Biochemist: The target is the monofunctional chorismate mutase of Salmonella typhimurium: DSVTSVSLGALLTALNERMLLMKDVAAYKMKHHLPIEDFTREQNVFAEAEEEAKNNGLDPHSITPFIRSLMDASKAIQYRYLAQWRTGSEPSFPIQTLSVTRQRIRQLDNQMLIIISQRLMVGAFSHDDMVWLRAQFNAPNLNESDISNVLAALSLVRRAR

The starting nanobody is: EVQLLESGGGEVQPGGSLRLSCAASGFTFSNAVMSWYRQAPGKQREWVSIIFRDDSTLYAESVKGRFTISRDNAKNTLYLQMSSLRAEDTAVYYCARMALPRGARPSNPPIFYWGQGTLVTVKP

The two are predicted to dock like this:
């Protein structure tokens, strides 16, 4: 039955939620005068994702382009928020600590790898799967090129042999 | 053998609340990734919520903020607490997990297990 559409819903939700958190990340970095680029953080994200991929039966090398695409989209969103706030009002919402936000991002990344692993057990992502995801993968300051890069990288993820 | 038995459905007024239960057996419940799905008349079955081994959760946008998934590992029971119910929530609700059938080889594809469902009717 509708196994593929079911798995896509949870994956879509995790993707959208991850991108929505970039507003909080950008706001914190702006307030505390921190750079968007954080090499040490990015290295840690890759290492944790590779371990989680291995624990879930995914080829850890096949997930690297996907994780890179998520980080690239995330940085793009952050830069776009900074540009908007430079020409307008500063954020007025409560600003979460970066530590709390990063804990949620890690949780979402782990959830995505679990969902992807389960989905790939029943077959590769089809063209229709990607069309469906593209139509609904959405967040403020997430552009079409960011979406295209993430979905192209998702198509490269494979289960371990 | 995996068994999932949903209960707790019924009729409710708009704005009301219900708690659905899913009694589970035939697998190590505490390790399972568990989900709720629903199927409204004339529509395809759709994902509602998922709970992971670490008890973290995700929700479909249509139910976020109104539904809460949880579980009690001691009772092998999955729950869906529904509040602020609307007419569009009327559906048969299923709990589910994906796993290899008993006796299957690692090369076999996994399948979804779910029960017969429990009907939730929100009056217009």
């Amino acid at each position: 039955d509708s196994v593929t559409s079911v798995s896509l819903g949870a994956l879509l939700t995790a993707l959208n939620e991850r991108m929505l958190l970039m507003k909080d990340v950008a706001a914190y970095k702006m307030k505390h005068h921190l750079p968007i680029e954080d090499f040490t953080r990015e290295q840690n994200v890759f290492a944790e994702a590779e371990e989680e991929a291995k624990n879930n039966g995914l080829d850890p090398h096949s997930i690297t382009p996907f994780i890179r695409s998520l980080m690239d989209a995330s940085k793009a969103i952050q830069y776009r928020y900074l540009a908007q706030w430079r020409t307008g009002s500063e954020p007025s919402f409560p600003i979460q600590t970066l530590s709390v936000t990063r804990q949620r991002i890690r949780q979402l990344d782990n959830q995505m790898l679990i969902i992807i692993s389960q989905r790939l057990m029943v077959g590769a992502f089809s063209h229709d799967d990607m069309v469906w995801l593209r139509a609904q993968f959405n967040a403020p300051n997430l552009n079409e090129s960011d979406i295209s890069n993430v979905l192209a990288a998702l198509s490269l993820v494979r289960r371990a042999r | 053998e995996v068994q999932l038995l949903e209960s707790g459905g019924g009729e409710v007024q708009p704005g009301g609340s219900l708690r659905l239960s899913c009694a589970a057996s035939g697998f190590t419940f505490s390790n399972a990734v568990m989900s709720w799905y629903r199927q409204a008349p004339g529509k395809q079955r759709e994902w509602v919520s998922i709970i992971f081994r670490d008890d973290s959760t995700l929700y479909a946008e249509s139910v976020k903020g109104r539904f809460t998934i949880s579980r009690d590992n001691a009772k092998n029971t999955l729950y869906l607490q529904m509040s602020s119910l609307r007419a569009e929530d009327t559906a048969v609700y299923y709990c589910a997990r994906m796993a290899l059938p008993r006796g299957a080889r690692p090369s076999n594809p996994p399948i979804f297990y779910w029960g017969q469902g429990t009907l939730v009717t929100v009056k217009p």

Structural biologist: All structures and effects on binding here are computed, not measured.

Biochemist: Numbering each chain sequentially, what does M98W/P101L/A104G do in the nanobody's CDR3?

Structural biologist: It gives a better predicted binder, which becomes the reference for further substitutions. Met98 rests against the target's Gln118, whereas the broader tryptophan also reaches Ile115. Leu101 has the backbone NH that proline lacks, and its main chain hydrogen-bonds to target Arg159. Position 104 stays free. Extra burial may help, but the pose shifts too, and no single substitution can take the credit.

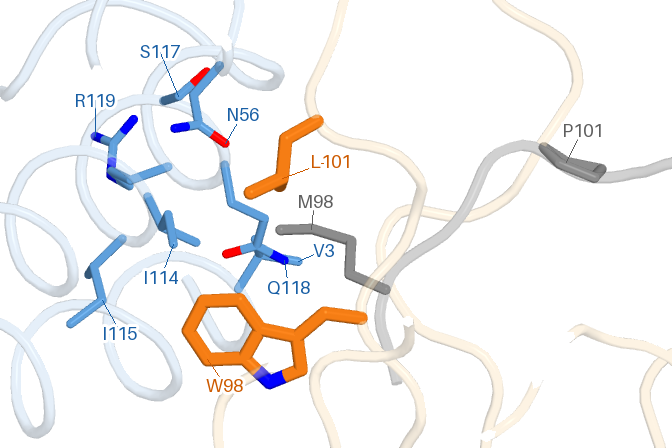
M98W/P101L near target Ile115 and Gln118, with old side chains gray, new ones orange and target residues blue. Each close-up shows one of several predicted models, with close polar atoms joined by dashes; the text follows the consensus of the predictions, so the two can differ.

Biochemist: What about L100V/P106A/F112V in the same loop?

Structural biologist: Predicted binding is about unchanged, so the reference stays. Val112 only grazes the target's Val6 and Gln118, which Phe112 lies against. Binder Ala99 gains a backbone hydrogen bond while Thr57 and Ile111 lose theirs, so gains and losses may cancel.

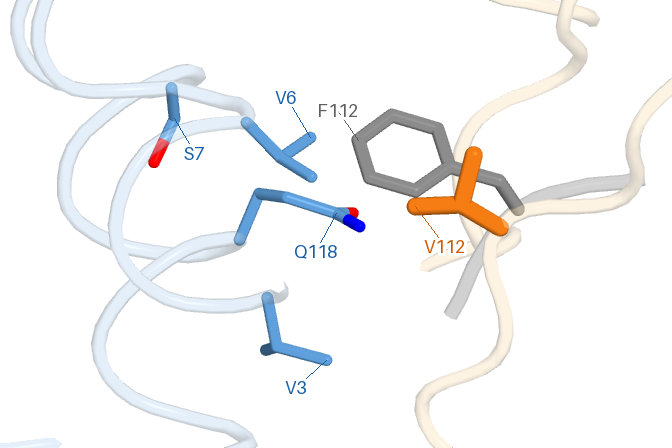
F112V beside target Val3, Val6, Ser7 and Gln118.

Biochemist: And P106A/N108S/F112V?

Structural biologist: This is a comparable predicted binder, and it is not kept. Unlike the proline, Ala106 forms backbone hydrogen bonds with target Met121 and Val122. Val112 moves to target Thr4 and Ser5, while binder Tyr37 stops packing against target Val6. The contacts rearrange without evident benefit.

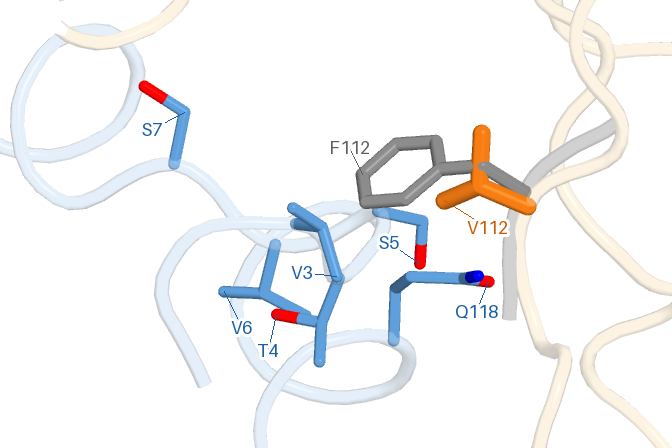
F112V with target Thr4, Ser5, Val6 and Gln118.

Biochemist: How does T57W/L58Y/G103E fare, spanning CDR2 and CDR3?

Structural biologist: It is a far poorer predicted binder, with no reliable placement on the target. In the reference, Thr57 bonds through its backbone to target Arg104, and Leu58 fits against target Thr13, Ala14 and Gln111. Two aromatics may crowd that helical surface, although the new charge at the previously free position 103 could also matter.

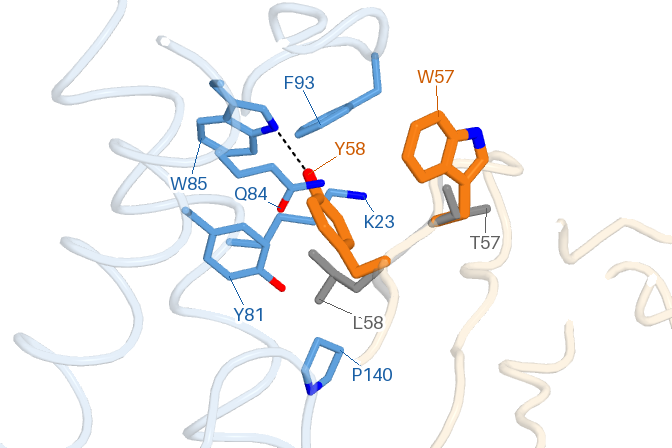
T57W/L58Y, with the old binder laid onto the new pose, near target Tyr81, Trp85 and Phe93.

Biochemist: What comes of P106A/N108S/F112A?

Structural biologist: Neither a better nor a poorer predicted binder, so the reference stands. Ala112 gives up the phenylalanine's contacts with target Val6 and Gln118, while Ala106 settles against target Met121. The ring at 112 seems dispensable in this combination.

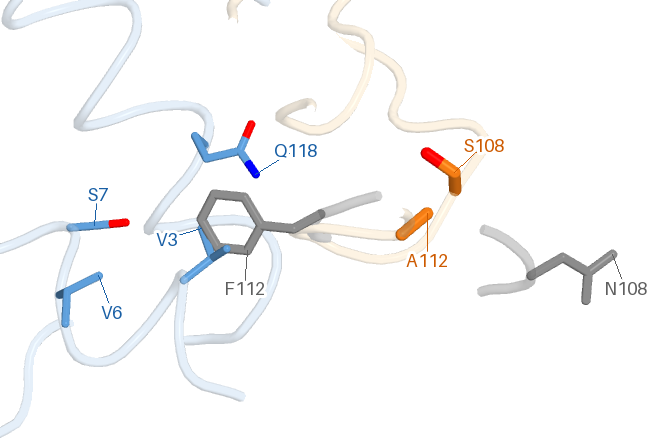
N108S/F112A with target Val3, Val6, Ser7 and Gln118.

Biochemist: And S107P/I111G/F112A?

Structural biologist: That variant is a poorer predicted binder. Gly111 keeps the backbone hydrogen bond to target Gln118 but loses isoleucine's packing against Gln118, Met121 and Val122. Ala112 only brushes the target, and Pro107 makes no lasting contact. Since the previous variant tolerates F112A, losing the isoleucine is the likeliest cause.

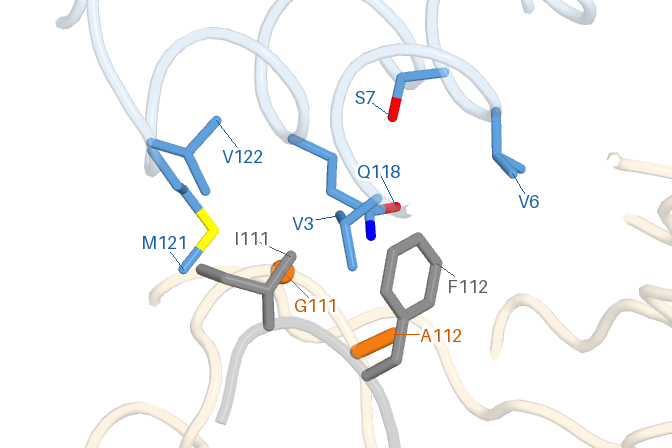
I111G/F112A with target Val6, Gln118, Met121 and Val122.

Biochemist: What does A99V/L100V/P106A do?

Structural biologist: It makes a better predicted binder and the new reference. Val99 reaches target Met121, where alanine has no stable partner. Leu100 merely skims that methionine, whereas Val100 sits against target Ile114 and Gln118. Ala106 stays free. Compact, branched side chains plausibly suit this largely nonpolar helix face, though neither valine is tested alone.

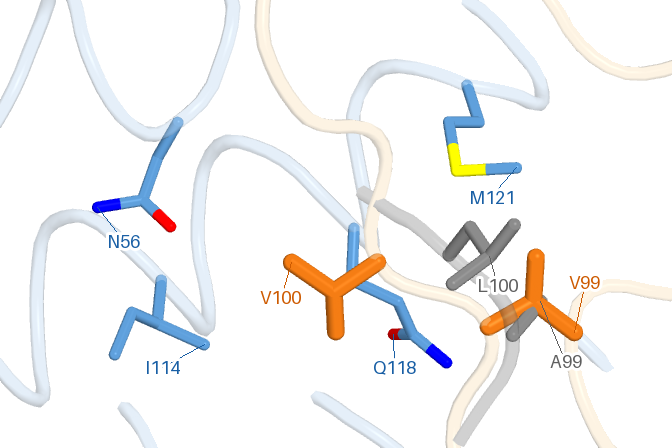
A99V/L100V beside target Ile114, Gln118 and Met121.

Biochemist: What about T57E alone, in CDR2?

Structural biologist: It is an equivalent predicted binder, so threonine stays. Both residues hydrogen-bond to target Arg104 and Gln111 through their backbone, which probably explains why adding a charged side chain matters so little.

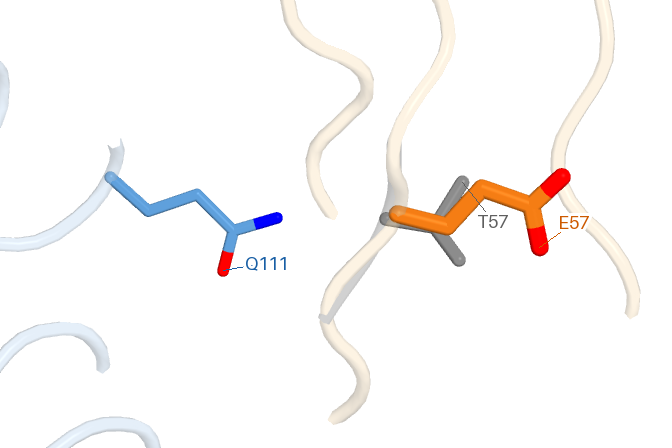
T57E beside target Gln111.

Biochemist: And its neighbor, S56L?

Structural biologist: The result is a much poorer predicted binder. Ser56 nestles against target Gln107 and hydrogen-bonds to Gln111, and with leucine no dependable pose emerges. Leucine is larger and has no hydroxyl, so it probably fits badly among these polar side chains.

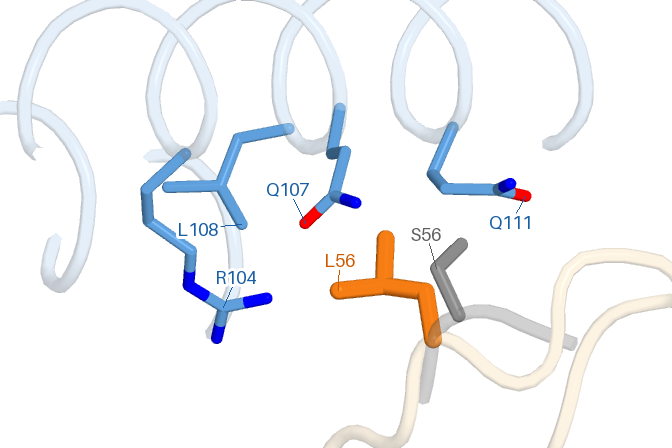
S56L with target Arg104, Gln107, Leu108 and Gln111.

Biochemist: Back in CDR3, how does W98F/L101P/I111E compare?

Structural biologist: It is a poorer predicted binder, and the pose moves. Phe98 still meets the target, at Gln118, Met121 and Val122, but Pro101 loses leucine's contacts with target Met121 and Arg159, and Glu111 disengages. A carboxylate is presumably unwelcome where isoleucine lies among the target's Val3, Met121 and Val122, though all three substitutions may contribute.

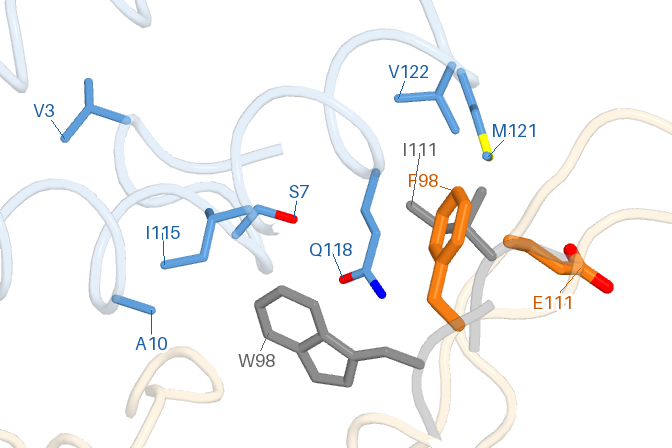
W98F/I111E with target Val3, Ile115, Gln118, Met121 and Val122.

Biochemist: What happens with L101W?

Structural biologist: Predicted binding hardly changes, and leucine is retained. Tryptophan still lies against target Met121 and engages Arg159 through a backbone hydrogen bond instead of packing. There seems to be room for a larger hydrophobic residue, but no reward for it.

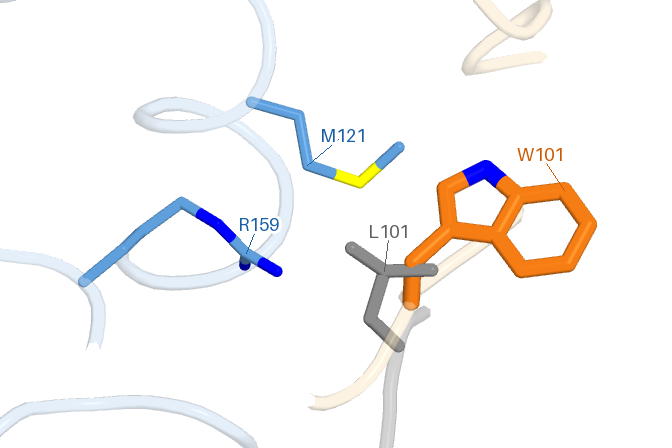
L101W beside target Met121 and Arg159.

Biochemist: And V99D/R105W/I111W?

Structural biologist: This one is a far poorer predicted binder. Asp99 loses valine's contact with target Met121, the pose shifts, and binder Val100 comes off target Gln118. Both tryptophans find target partners, Trp105 at Asn56, Ile114 and Gln118, and Trp111 at much of isoleucine's site. Charge beside a nonpolar patch, or bulk displacing the loop, may outweigh those contacts.

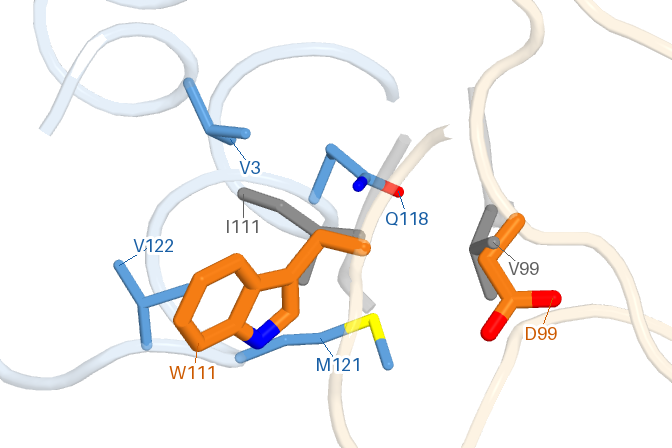
V99D/I111W with target Val3, Gln118, Met121 and Val122.

Biochemist: What does F52L do in CDR2?

Structural biologist: It yields a much poorer predicted binder. Phe52 spans the target's Gln111, Ile114 and Ile115, and the leucine variant cannot be placed with confidence. Hydrophobicity alone is apparently insufficient, and the ring's breadth and flat shape probably matter.

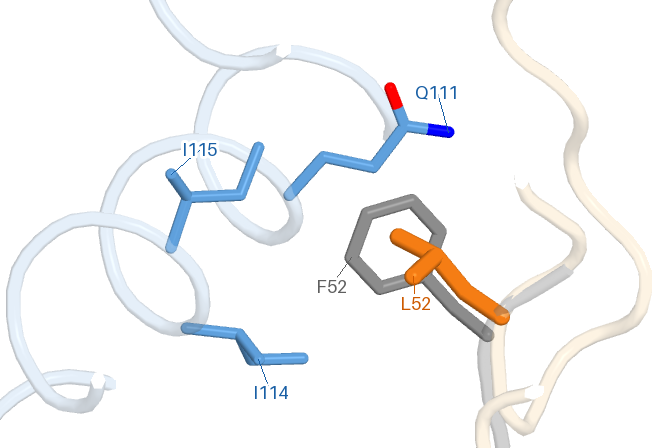
F52L with target Gln111, Ile114 and Ile115.

Biochemist: How about V33M/I111H/F112S, involving CDR1 and CDR3?

Structural biologist: It is a poorer predicted binder by a wide margin. Met33 makes fuller contact with target Ile114 than valine does, but His111 and Ser112 both let go of the target patch formed by Val3, Val6, Gln118, Met121 and Val122. More polar residues likely cover this mostly greasy surface badly.

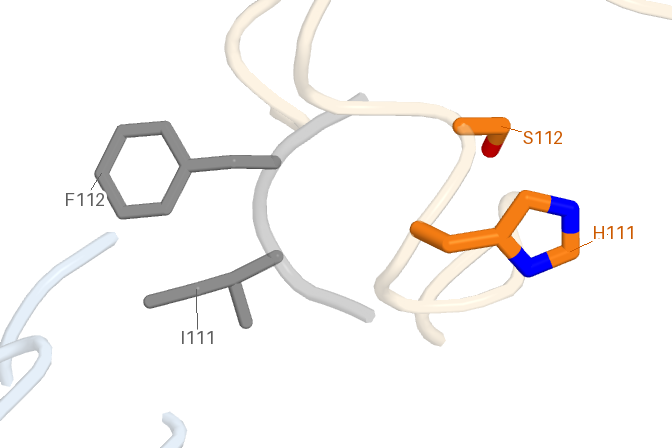
I111H/F112S, with the old binder superimposed on the new pose.

Biochemist: What does S107P/I111G/F112A do on the current reference?

Structural biologist: Again it gives a poorer predicted binder. Pro107 now reaches target Met121, but Gly111 and Ala112 hold no stable contacts, and even the backbone bond from 111 to target Gln118 goes. This fits a role for Ile111 in anchoring the loop.

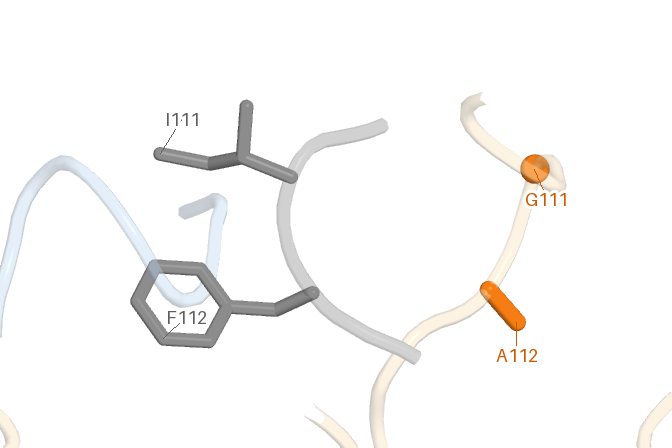
I111G/F112A, with the old binder overlaid on the new pose.

Biochemist: And F112V by itself?

Structural biologist: That is a better predicted binder, and it becomes the reference. Phenylalanine presses against target Val3, Val6 and Gln118, while valine only lightly meets the latter two. Elsewhere, binder Leu58 regains target Thr13. The contacts don't clearly explain the gain, though a smaller residue may let the interface settle. The earlier variants containing F112V show no benefit, so context seems to matter.

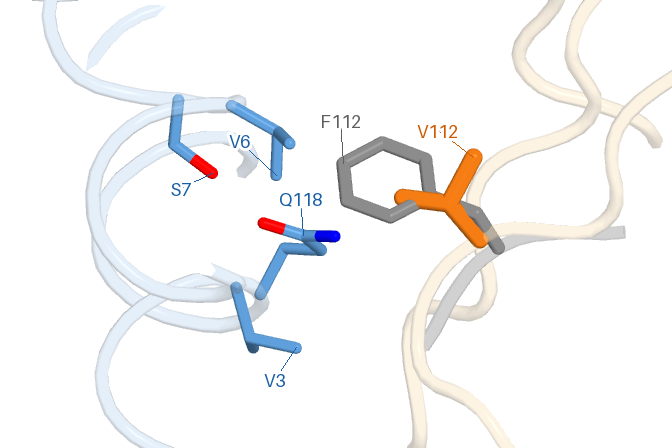
F112V near target Val3, Val6, Ser7 and Gln118.

Biochemist: What about S56Q/V100N/G103H?

Structural biologist: It is a poorer predicted binder and is not kept. Gln56 stays against target Gln107 but lacks serine's hydrogen bond to Gln111. Asn100 trades valine's packing against target Ile114 for hydrogen bonds to that residue's backbone and to Ser117. His103 only skims the target's C-terminus, and binder Arg102 loses a backbone bond to target Gly57. The new hydrogen bonds may not repay these losses and the cost of shedding water.

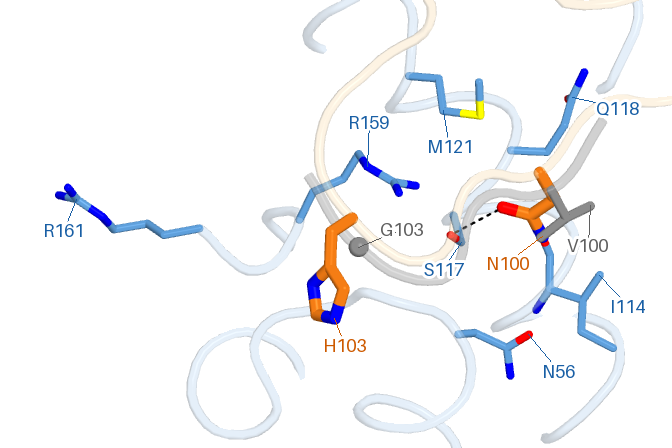
V100N/G103H with target Ile114, Ser117, Gln118 and Arg159.

Biochemist: Which design is best overall?

Structural biologist: The one carrying M98W/A99V/L100V/P101L/A104G/P106A/F112V, a far better predicted binder than the start, with a confidently modelled interface: EVQLLESGGGEVQPGGSLRLSCAASGFTFSNAVMSWYRQAPGKQREWVSIIFRDDSTLYAESVKGRFTISRDNAKNTLYLQMSSLRAEDTAVYYCARWVVLRGGRASNPPIVYWGQGTLVTVKP

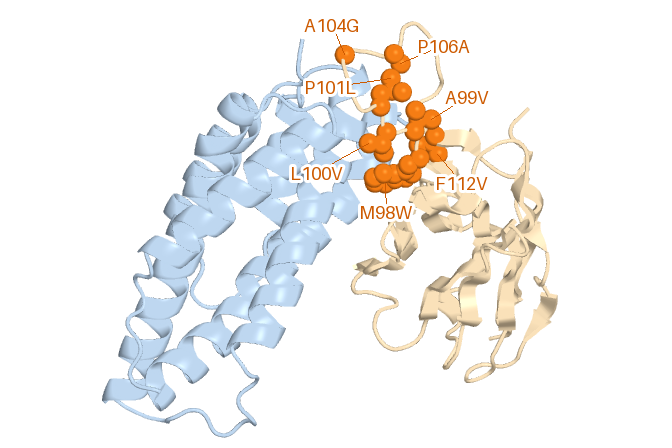
The final complex, with the target pale blue, the binder pale orange and side chains that differ from the start as orange spheres.

Biochemist: So what does this target want from a binder?

Structural biologist: The predictions favor hydrophobic CDR3 residues along the target helix from Ile114 to Val122. On the binder, that means tryptophan at 98, valines at 99 and 100, leucine or tryptophan at 101 and isoleucine at 111, although most of that evidence comes from combined substitutions. In this setting, valine is preferred to phenylalanine at 112.

In CDR2 they favor aromatic Phe52 and small, polar Ser56 around target Gln111, while binder position 57 works through its backbone and tolerates glutamate. The binder's Leu58 and framework Tyr37 and Trp47 cover the target's N-terminal helix, and binder Lys64 forms a salt bridge with target Glu17, though none of these is varied alone.

The predictions argue against leucine at 52 or 56, and against combinations that put large aromatics at 57 and 58, an acid at 99, or glycine or a polar residue at 111.